# A nanobody against a Nitrosopumilus output domain-containing protein

Our starting design was a nanobody that sat with all three CDR loops against a mostly helical face of its target, a Nitrosopumilus output domain-containing protein from Nitrososphaerota. The structures and binding effects here were all computed, not measured in a laboratory.

Target sequence, possibly a single domain: MDSSFEPYRLAVISYVELVLMRRGNTNYHLVLARLGSLYDCKIGDCYDHPQYLKTVLKDVYGEEYTSIISQIKSYLGELADVQEVIDFFKIMET

Starting nanobody: DVQLVESGGGLVQPGGSLRLSCAASGRTDDTVFMGWFRQAPGKEREFIGAISWINGSTWYALSEYGRFTISRDNSKNTLYLQMNSLRPEDTAVYYCAAKETGLFTRATSYDYWGQGTLVTVSS

Predicted complex (target, then binder):
Amino acid sequence: MDSSFEPYRLAVISYVELVLMRRGNTNYHLVLARLGSLYDCKIGDCYDHPQYLKTVLKDVYGEEYTSIISQIKSYLGELADVQEVIDFFKIMET
Amino acid sequence: DVQLVESGGGLVQPGGSLRLSCAASGRTDDTVFMGWFRQAPGKEREFIGAISWINGSTWYALSEYGRFTISRDNSKNTLYLQMNSLRPEDTAVYYCAAKETGLFTRATSYDYWGQGTLVTVSS
């Protein structure tokens, strides 16, 4: 049985990964590699460490960063009203 | 459009095992979550758990459901529910479902549903 975690974490990280994969597998895998090498963390763990994800995404995607965050937020639906998720994206957007 | 077909239901004795399958056709990358629900007679539809098709991670509604395991086969676009140590209380119609956005724990959030497969646990 795979490990279980809060339903918000799995939802948010799945939408992050979807958006990154759609923008190209090369950069998606680069993001995964840099999170591992710089922070010893998997992308799923970045729900607890939005600053790590922000740093790596800005480095890999540059000026596309803002549009990537907007695209991820377009999948949120009712998650956009969950305080925990609001706090996550507040960090991603600052 | 996504079409879902469950199979594998049937009659089983208490303590037995079954594996349910959900064949998904027309699934796209936008079909981010698939889940299992069940509905016992006279009861509301109950969420069992879900899997992300993006990363393969699972989430289960109740921790005491350690008897049930969700898995998938990407190459066949098929979702599975392995049920062990079955009890009469597990008797229900089991449904698979799929969704594209939002949270995955509520039945009202799912856009695509199978017709269900009946599991009867009885002596």
């Amino acid at each position: 049985m795979d490990s279980s975690f809060e339903p918000y974490r799995l939802a948010v990280i799945s939408y992050v990964e979807l958006v990154l994969m759609r923008r190209g597998n090369t950069n998606y895998h680069l993001v995964l590699a840099r999170l591992g090498s710089l922070y010893d963390c998997k992308i799923g763990d970045c729900y607890d460490h939005p600053q790590y994800l922000k740093t790596v995404l800005k480095d890999v995607y540059g000026e596309e960063y803002t549009s990537i965050i907007s695209q991820i937020k377009s999948y949120l639906g009712e998650l956009a009203d969950v305080q925990e998720v609001i706090d996550f994206f507040k960090i991603m957007e600052t | 459009d996504v079409q879902l077909v469950e199979s594998g239901g049937g009659l089983v004795q208490p303590g037995g095992s079954l594996r349910l399958s959900c064949a998904a056709s027309g699934r796209t990358d936008d079909t981010v979550f698939m889940g299992w629900f069940r509905q016992a007679p006279g009861k509301e539809r109950e969420f069992i758990g879900a899997i992300s098709w993006i990363n393969g991670s699972t989430w289960y509604a109740l921790s005491e459901y350690g008897r049930f395991t969700i898995s998938r086969d990407n190459s066949k676009n098929t979702l599975y529910l392995q049920m062990n140590s079955l009890r009469p209380e597990d008797t229900a119609v089991y449904y698979c479902a799929a969704k594209e956005t939002g949270l995955f724990t509520r039945a009202t959030s799912y856009d695509y549903w199978g017709q269900g497969t009946l599991v009867t646990v009885s002596s």

With each chain numbered sequentially, CDR1 reached the target's Tyr15 and Arg22, CDR2 lay across its Ser14 and Glu17, and CDR3 covered its Pro7, Tyr75 and Glu78. Each variant was compared with the baseline, meaning the best design up to that point.

## Asn55Ser

We began in CDR2, where Asn55 hydrogen-bonded to the target's Ser14 and Glu17. With serine there, computed binding went down sharply. Both bonds disappeared, and neighboring Ile54 lost contact with target Ser14 and Met21. Serine was probably too short to reach asparagine's partners.

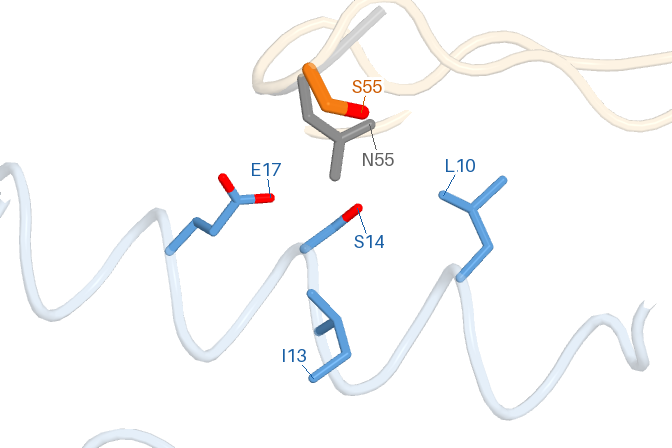
Asn55Ser beside target Leu10, Ser14 and Glu17, with the old side chain gray, the new one orange and target residues blue. In every panel, a dashed line is a polar contact in that particular model; the text goes by what most predictions agree on, which may be fewer bonds.

## Asp29Phe

In CDR1, Asp29 only grazed the target's Leu18 and Arg22. Phenylalanine was predicted to boost binding and entered the baseline. It rested against Arg22 and hydrogen-bonded to it through the backbone, while binder Leu62 met target Ser3. Arginine offers a broad surface as well as a charge, which may have suited the ring.

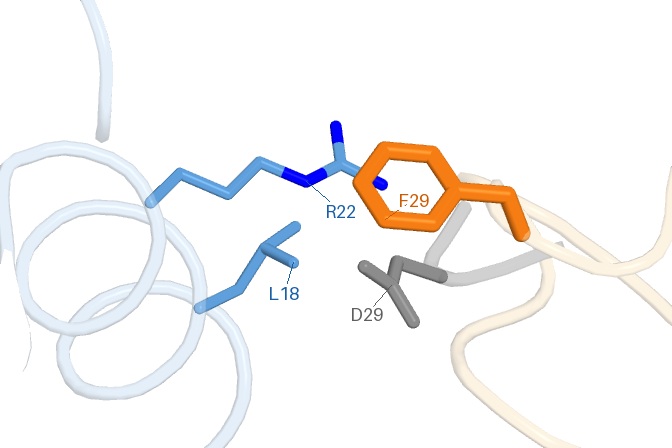
Asp29Phe beside target Leu18 and Arg22.

## Thr101Gly

Over in CDR3, Thr101 leaned on target Tyr75, its backbone hydrogen-bonded to target Tyr15. The glycine variant was a far poorer predicted binder. It could not be placed reliably on the target, so we can only suppose that removing the side chain cost packing and loosened the loop.

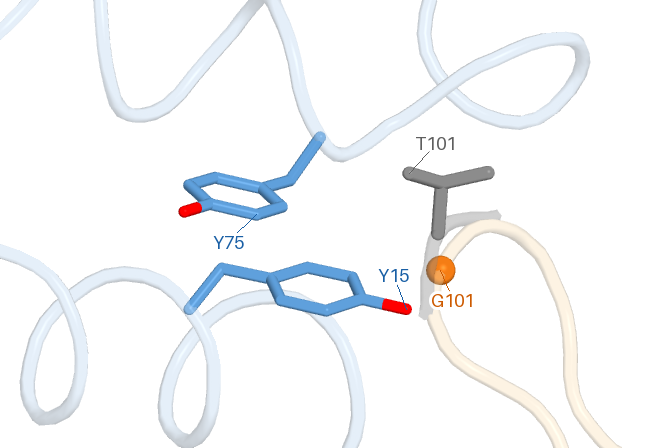
Thr101Gly with target Tyr15 and Tyr75.

## Trp59Ile

Trp59 in CDR2 lay against the target's Pro7. Isoleucine was predicted to be strongly deleterious. Although it touched target Phe5, Glu6, Pro7 and Leu10, hydrogen bonds from binder Asn55 to target Ser14 and binder Leu103 to target Glu78 were lost. Trading a flat ring for a branched chain may have shifted the nanobody's seating.

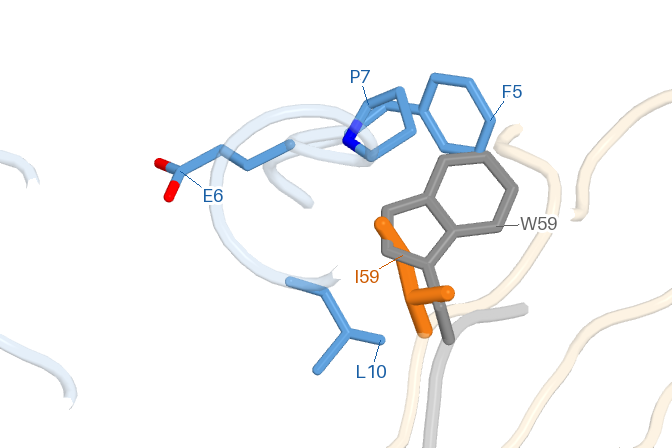
Trp59Ile among target Phe5, Glu6, Pro7 and Leu10.

## Leu103Ile

CDR3's Leu103 nestled among target Pro7, Tyr8, Glu78 and Leu79, with a backbone hydrogen bond to Glu78. Its isomer isoleucine was predicted to diminish binding. Only the Pro7 and Leu79 contacts survived, and binder Phe29 let go of target Arg22. Evidently the position of the branch could matter even between similarly hydrophobic residues.

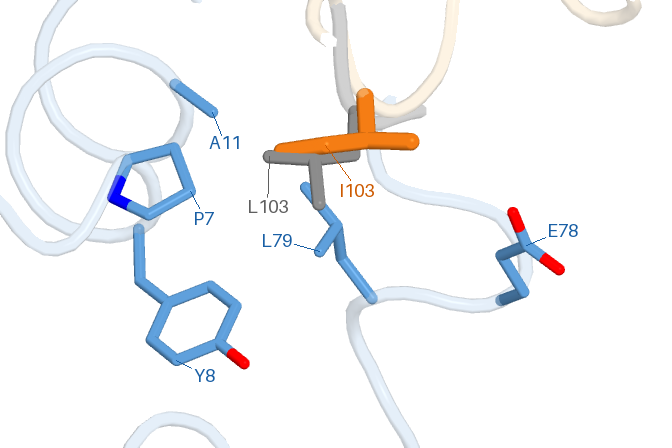
Leu103Ile among target Pro7, Tyr8, Glu78 and Leu79.

## Thr101Arg

Next, arginine replaced binder Thr101, which contacted the target's Tyr15 and Tyr75. Computed binding went up, and the baseline became Asp29Phe + Thr101Arg. Arginine stayed against Tyr75 and exchanged the Tyr15 hydrogen bond for one to the backbone of target Ser74. Its long reach and hydrogen-donating tip plausibly helped.

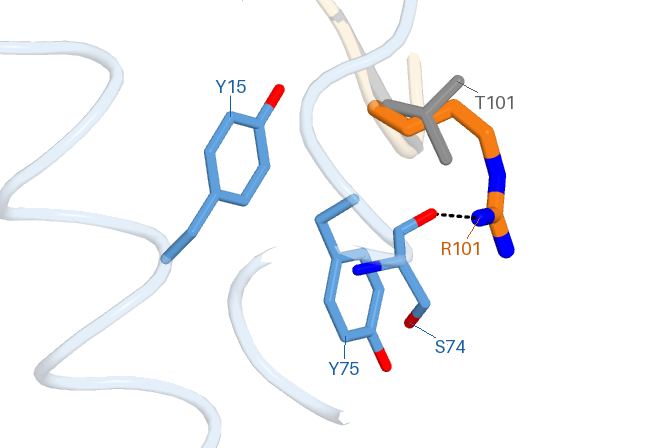
Thr101Arg beside target Tyr15, Ser74 and Tyr75.

## Arg101Asp

This mutation reversed the charge of binder Arg101, which touched target Ser74 and Tyr75. The result was a poorer predicted binder. Aspartate kept Tyr75 and restored the backbone bond to target Tyr15, but the Ser74 bond went, as did binder Leu103's bond to target Glu78. A short carboxylate cannot donate to a backbone carbonyl, which may explain part of the loss.

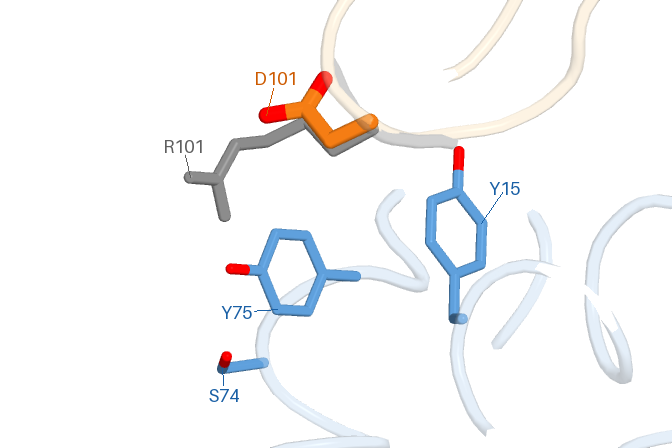
Arg101Asp beside target Tyr15, Ser74 and Tyr75.

## Phe104Leu

Phe104 in CDR3 covered the target's Pro7, Leu10 and Ala11. Leucine was predicted to diminish binding greatly. It no longer reached Ala11, and adjacent Leu103 lost target Pro7 and Tyr8 along with its bond to Glu78. The larger ring probably both filled this nonpolar patch and braced its neighbor.

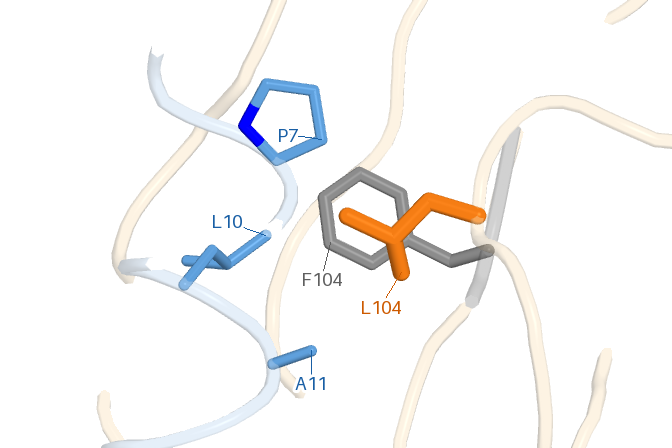
Phe104Leu against target Pro7, Leu10 and Ala11.

## Ser57Tyr

Back in CDR2, Ser57 rested on target Leu10. Tyrosine was predicted to be neutral, so serine stayed. Despite its size, the ring only brushed Leu10, suggesting that there was room here but little for it to grip.

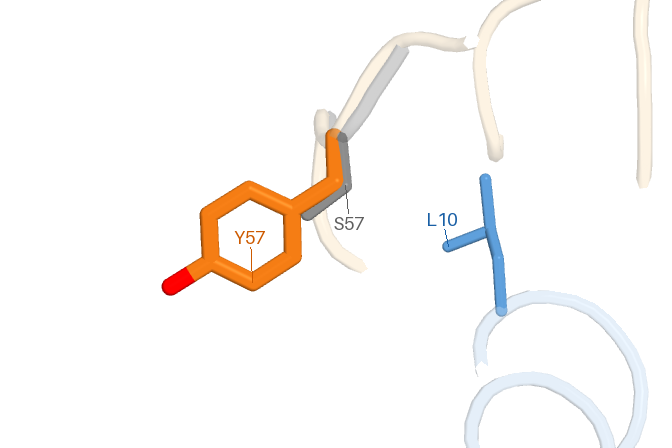
Ser57Tyr near target Leu10.

## Asp30Asn

CDR1's Asp30 formed a salt bridge with target Arg22. Changing it to asparagine left computed binding about level, and the baseline stood. The amide hydrogen-bonded to Arg22 instead, so the charge itself seemed dispensable.

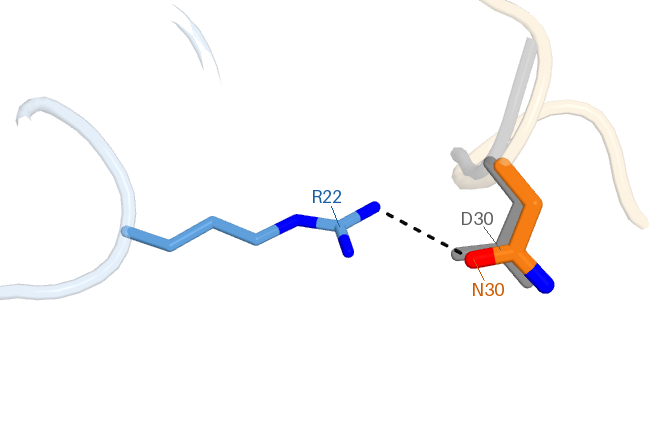
Asp30Asn beside target Arg22.

## Asn55His

In the current baseline, binder Asn55 hydrogen-bonded to target Glu17. Histidine made a much poorer predicted binder. It still bonded to Glu17 and also touched target Leu10, but binder Ile54 came away from target Ser14 and Met21. Keeping the hydrogen bond apparently could not make up for disturbing the packing next door.

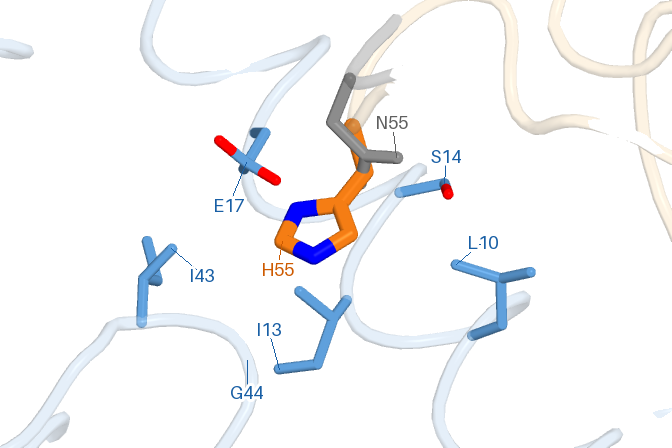
Asn55His among target Leu10, Ile13, Ser14 and Glu17.

## Asn55Tyr

Tyrosine then took the place of the same Asn55, the partner of target Glu17. Computed binding went down steeply. No dependable model of the complex emerged, so contacts could not explain the drop. Together with serine and histidine, though, it suggested a site closely matched to asparagine's size and polarity.

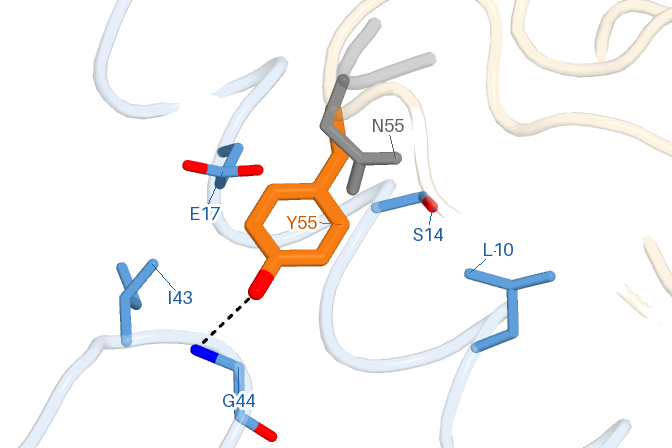
Asn55Tyr with target Leu10, Ser14 and Glu17.

## Trp59Tyr

Binder Trp59 now lay on the target's Glu6 and Pro7. The tyrosine variant was a comparable predicted binder and was not adopted. Its ring held on to Pro7 and touched target Ser3, consistent with the tendency of aromatic faces to stack on proline.

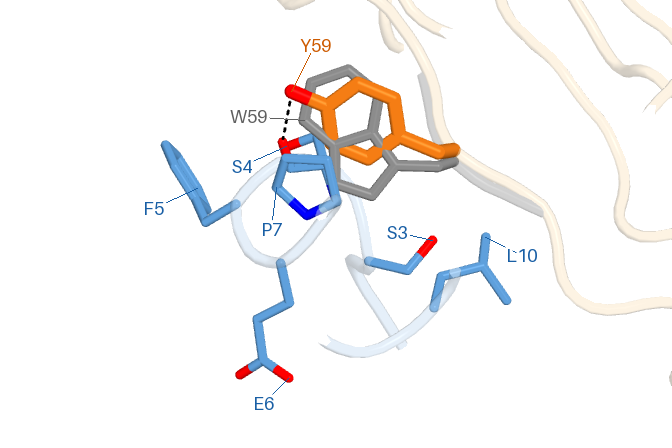
Trp59Tyr near target Ser3, Glu6 and Pro7.

## Trp59Leu

Leucine was the next substitute for Trp59 against target Glu6 and Pro7. This mutation was predicted to be deleterious. It kept those contacts and added target Phe5, but binder Ser57 left target Leu10, and binder Leu103 lost its bond to target Glu78. As with isoleucine, an aliphatic chain seemed a poor stand-in for a ring.

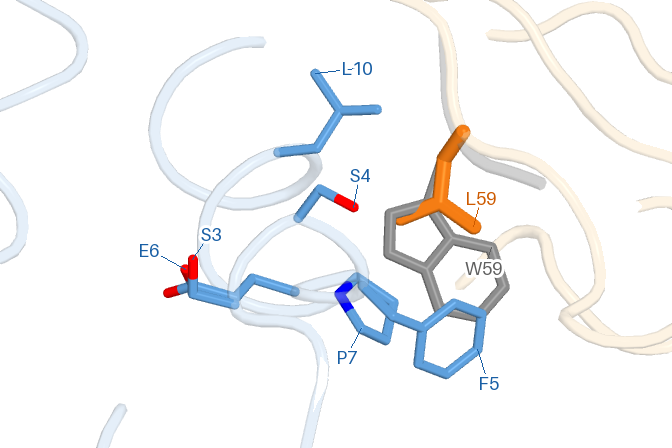
Trp59Leu near target Phe5, Glu6 and Pro7.

## Lys99Leu

Near the start of CDR3, Lys99 had no consistent contact with the target. Leucine was predicted to be beneficial and joined the baseline. It only skimmed target Tyr15, which binder Phe33 stopped touching, so the contacts did not explain the gain. Removing a charge near the interface, or settling the loop, might have contributed.

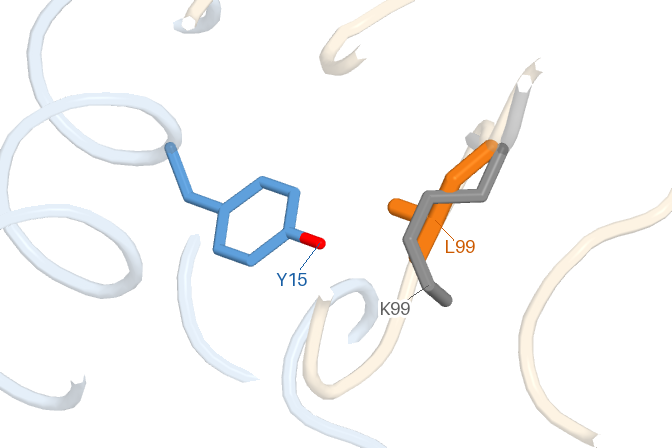
Lys99Leu near target Tyr15.

## Ser52Met

Ser52 in CDR2 hydrogen-bonded to the target's Ser14. Methionine was predicted to diminish binding severely. It pressed against target Ser14 and Leu18 without that bond, and CDR1's contacts rearranged: Val32 gained target Leu18 and Tyr75, while Phe29's packing and Asp30's salt bridge with target Arg22 vanished. The longer chain probably crowded a tight polar site.

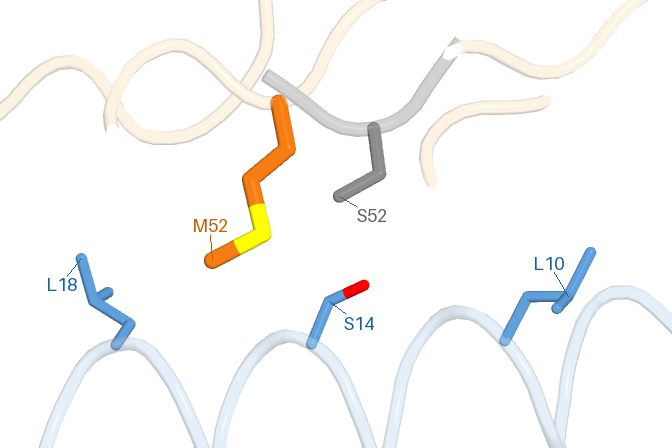
Ser52Met beside target Leu10, Ser14 and Leu18.

## Asp30Gln

We returned to binder Asp30 and its salt bridge with target Arg22. With glutamine, computed binding hardly moved, and aspartate was retained. Glutamine made only glancing contact with Arg22, and binder Phe29 no longer lay against it. Again the salt bridge appeared to contribute little.

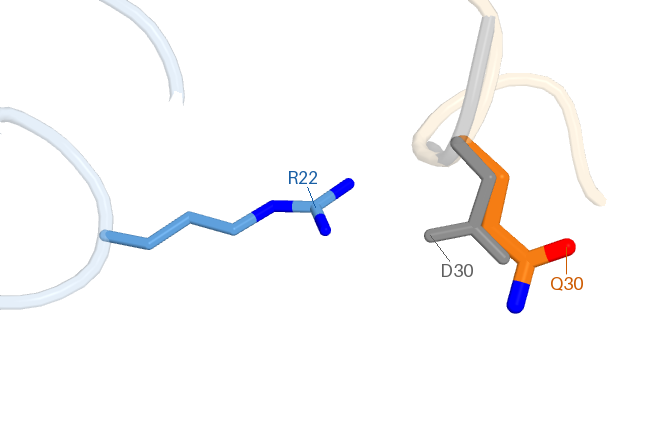
Asp30Gln beside target Arg22.

## Trp59Tyr on the Leu99 baseline

By this stage, binder Trp59 touched target Phe5, Glu6 and Pro7 and hydrogen-bonded to Phe5's backbone. Tyrosine was once more predicted to be neutral, leaving tryptophan in place. It kept Glu6 and Pro7, although binder Leu103 and Thr105 lost that proline. The aromatic face seemed more important than the bond to Phe5.

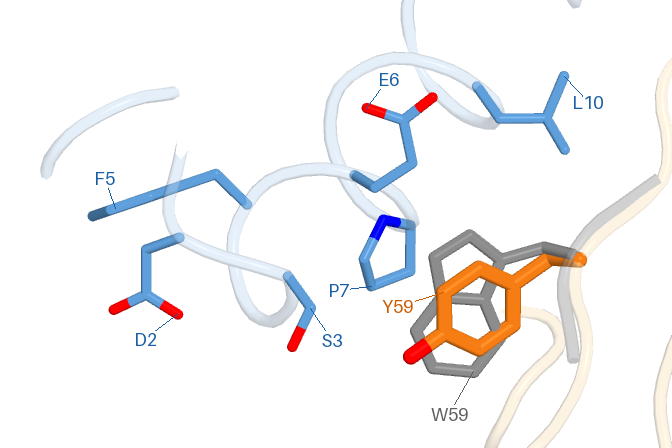
Trp59Tyr near target Phe5, Glu6 and Pro7.

## Ser109Phe

CDR3's Ser109 hydrogen-bonded to target Glu78. With phenylalanine, computed binding went down. The ring found no lasting partner on the target, and binder Leu103 also lost contact with Glu78. A small hydroxyl likely suited that carboxylate better than a nonpolar ring did.

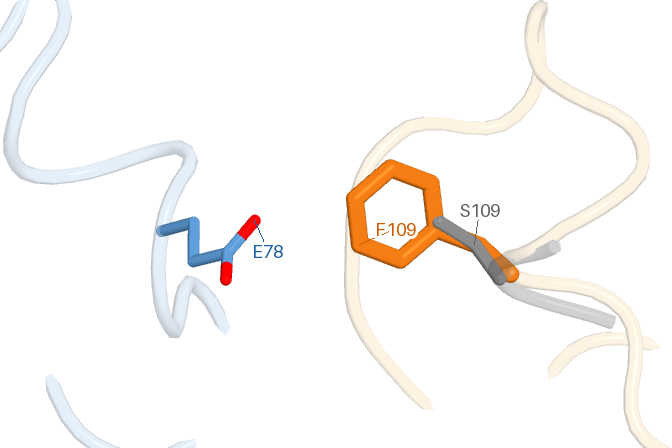
Ser109Phe near target Glu78.

## Asp29Phe + Lys99Leu + Thr101Arg

The best design overall carried these three mutations. It was a far better predicted binder than the start, with a confidently modelled interface.

Final nanobody: DVQLVESGGGLVQPGGSLRLSCAASGRTFDTVFMGWFRQAPGKEREFIGAISWINGSTWYALSEYGRFTISRDNSKNTLYLQMNSLRPEDTAVYYCAALERGLFTRATSYDYWGQGTLVTVSS

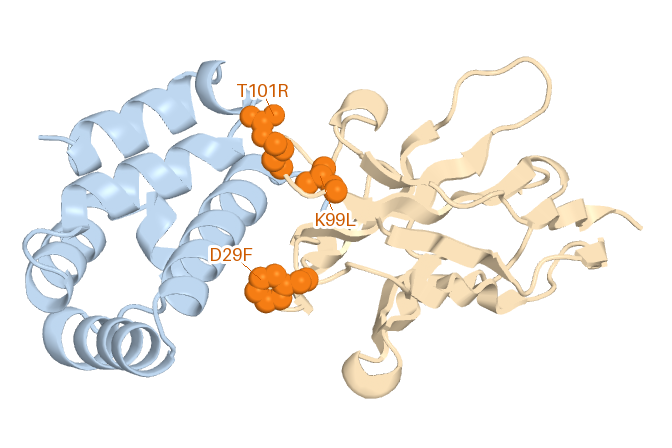
The final complex, with the target pale blue, the binder pale orange and the side chains from Asp29Phe + Lys99Leu + Thr101Arg as orange spheres.

So what did this target want? Over its nonpolar patch around Pro7, Leu10 and Ala11, the predictions favored the binder's Leu103, Phe104 and an aromatic ring at 59, either tryptophan or tyrosine. They favored compact hydrogen-bonding residues opposite its polar groups: binder Ser52 and Asn55 at target Ser14 and Glu17, and binder Ser109 at target Glu78.

Around that core, they preferred phenylalanine at binder position 29 against target Arg22, leucine at 99, and arginine at 101 against target Tyr75, although arginine's bond to target Ser74 was absent from the final model. Binder positions 30 and 57 tolerated the mutations tried.

The predictions argued against aliphatic replacements at binder positions 59 and 104, isoleucine at 103, bulky nonpolar residues at 52 and 109, glycine or aspartate at 101, and either a shorter chain or a ring at 55.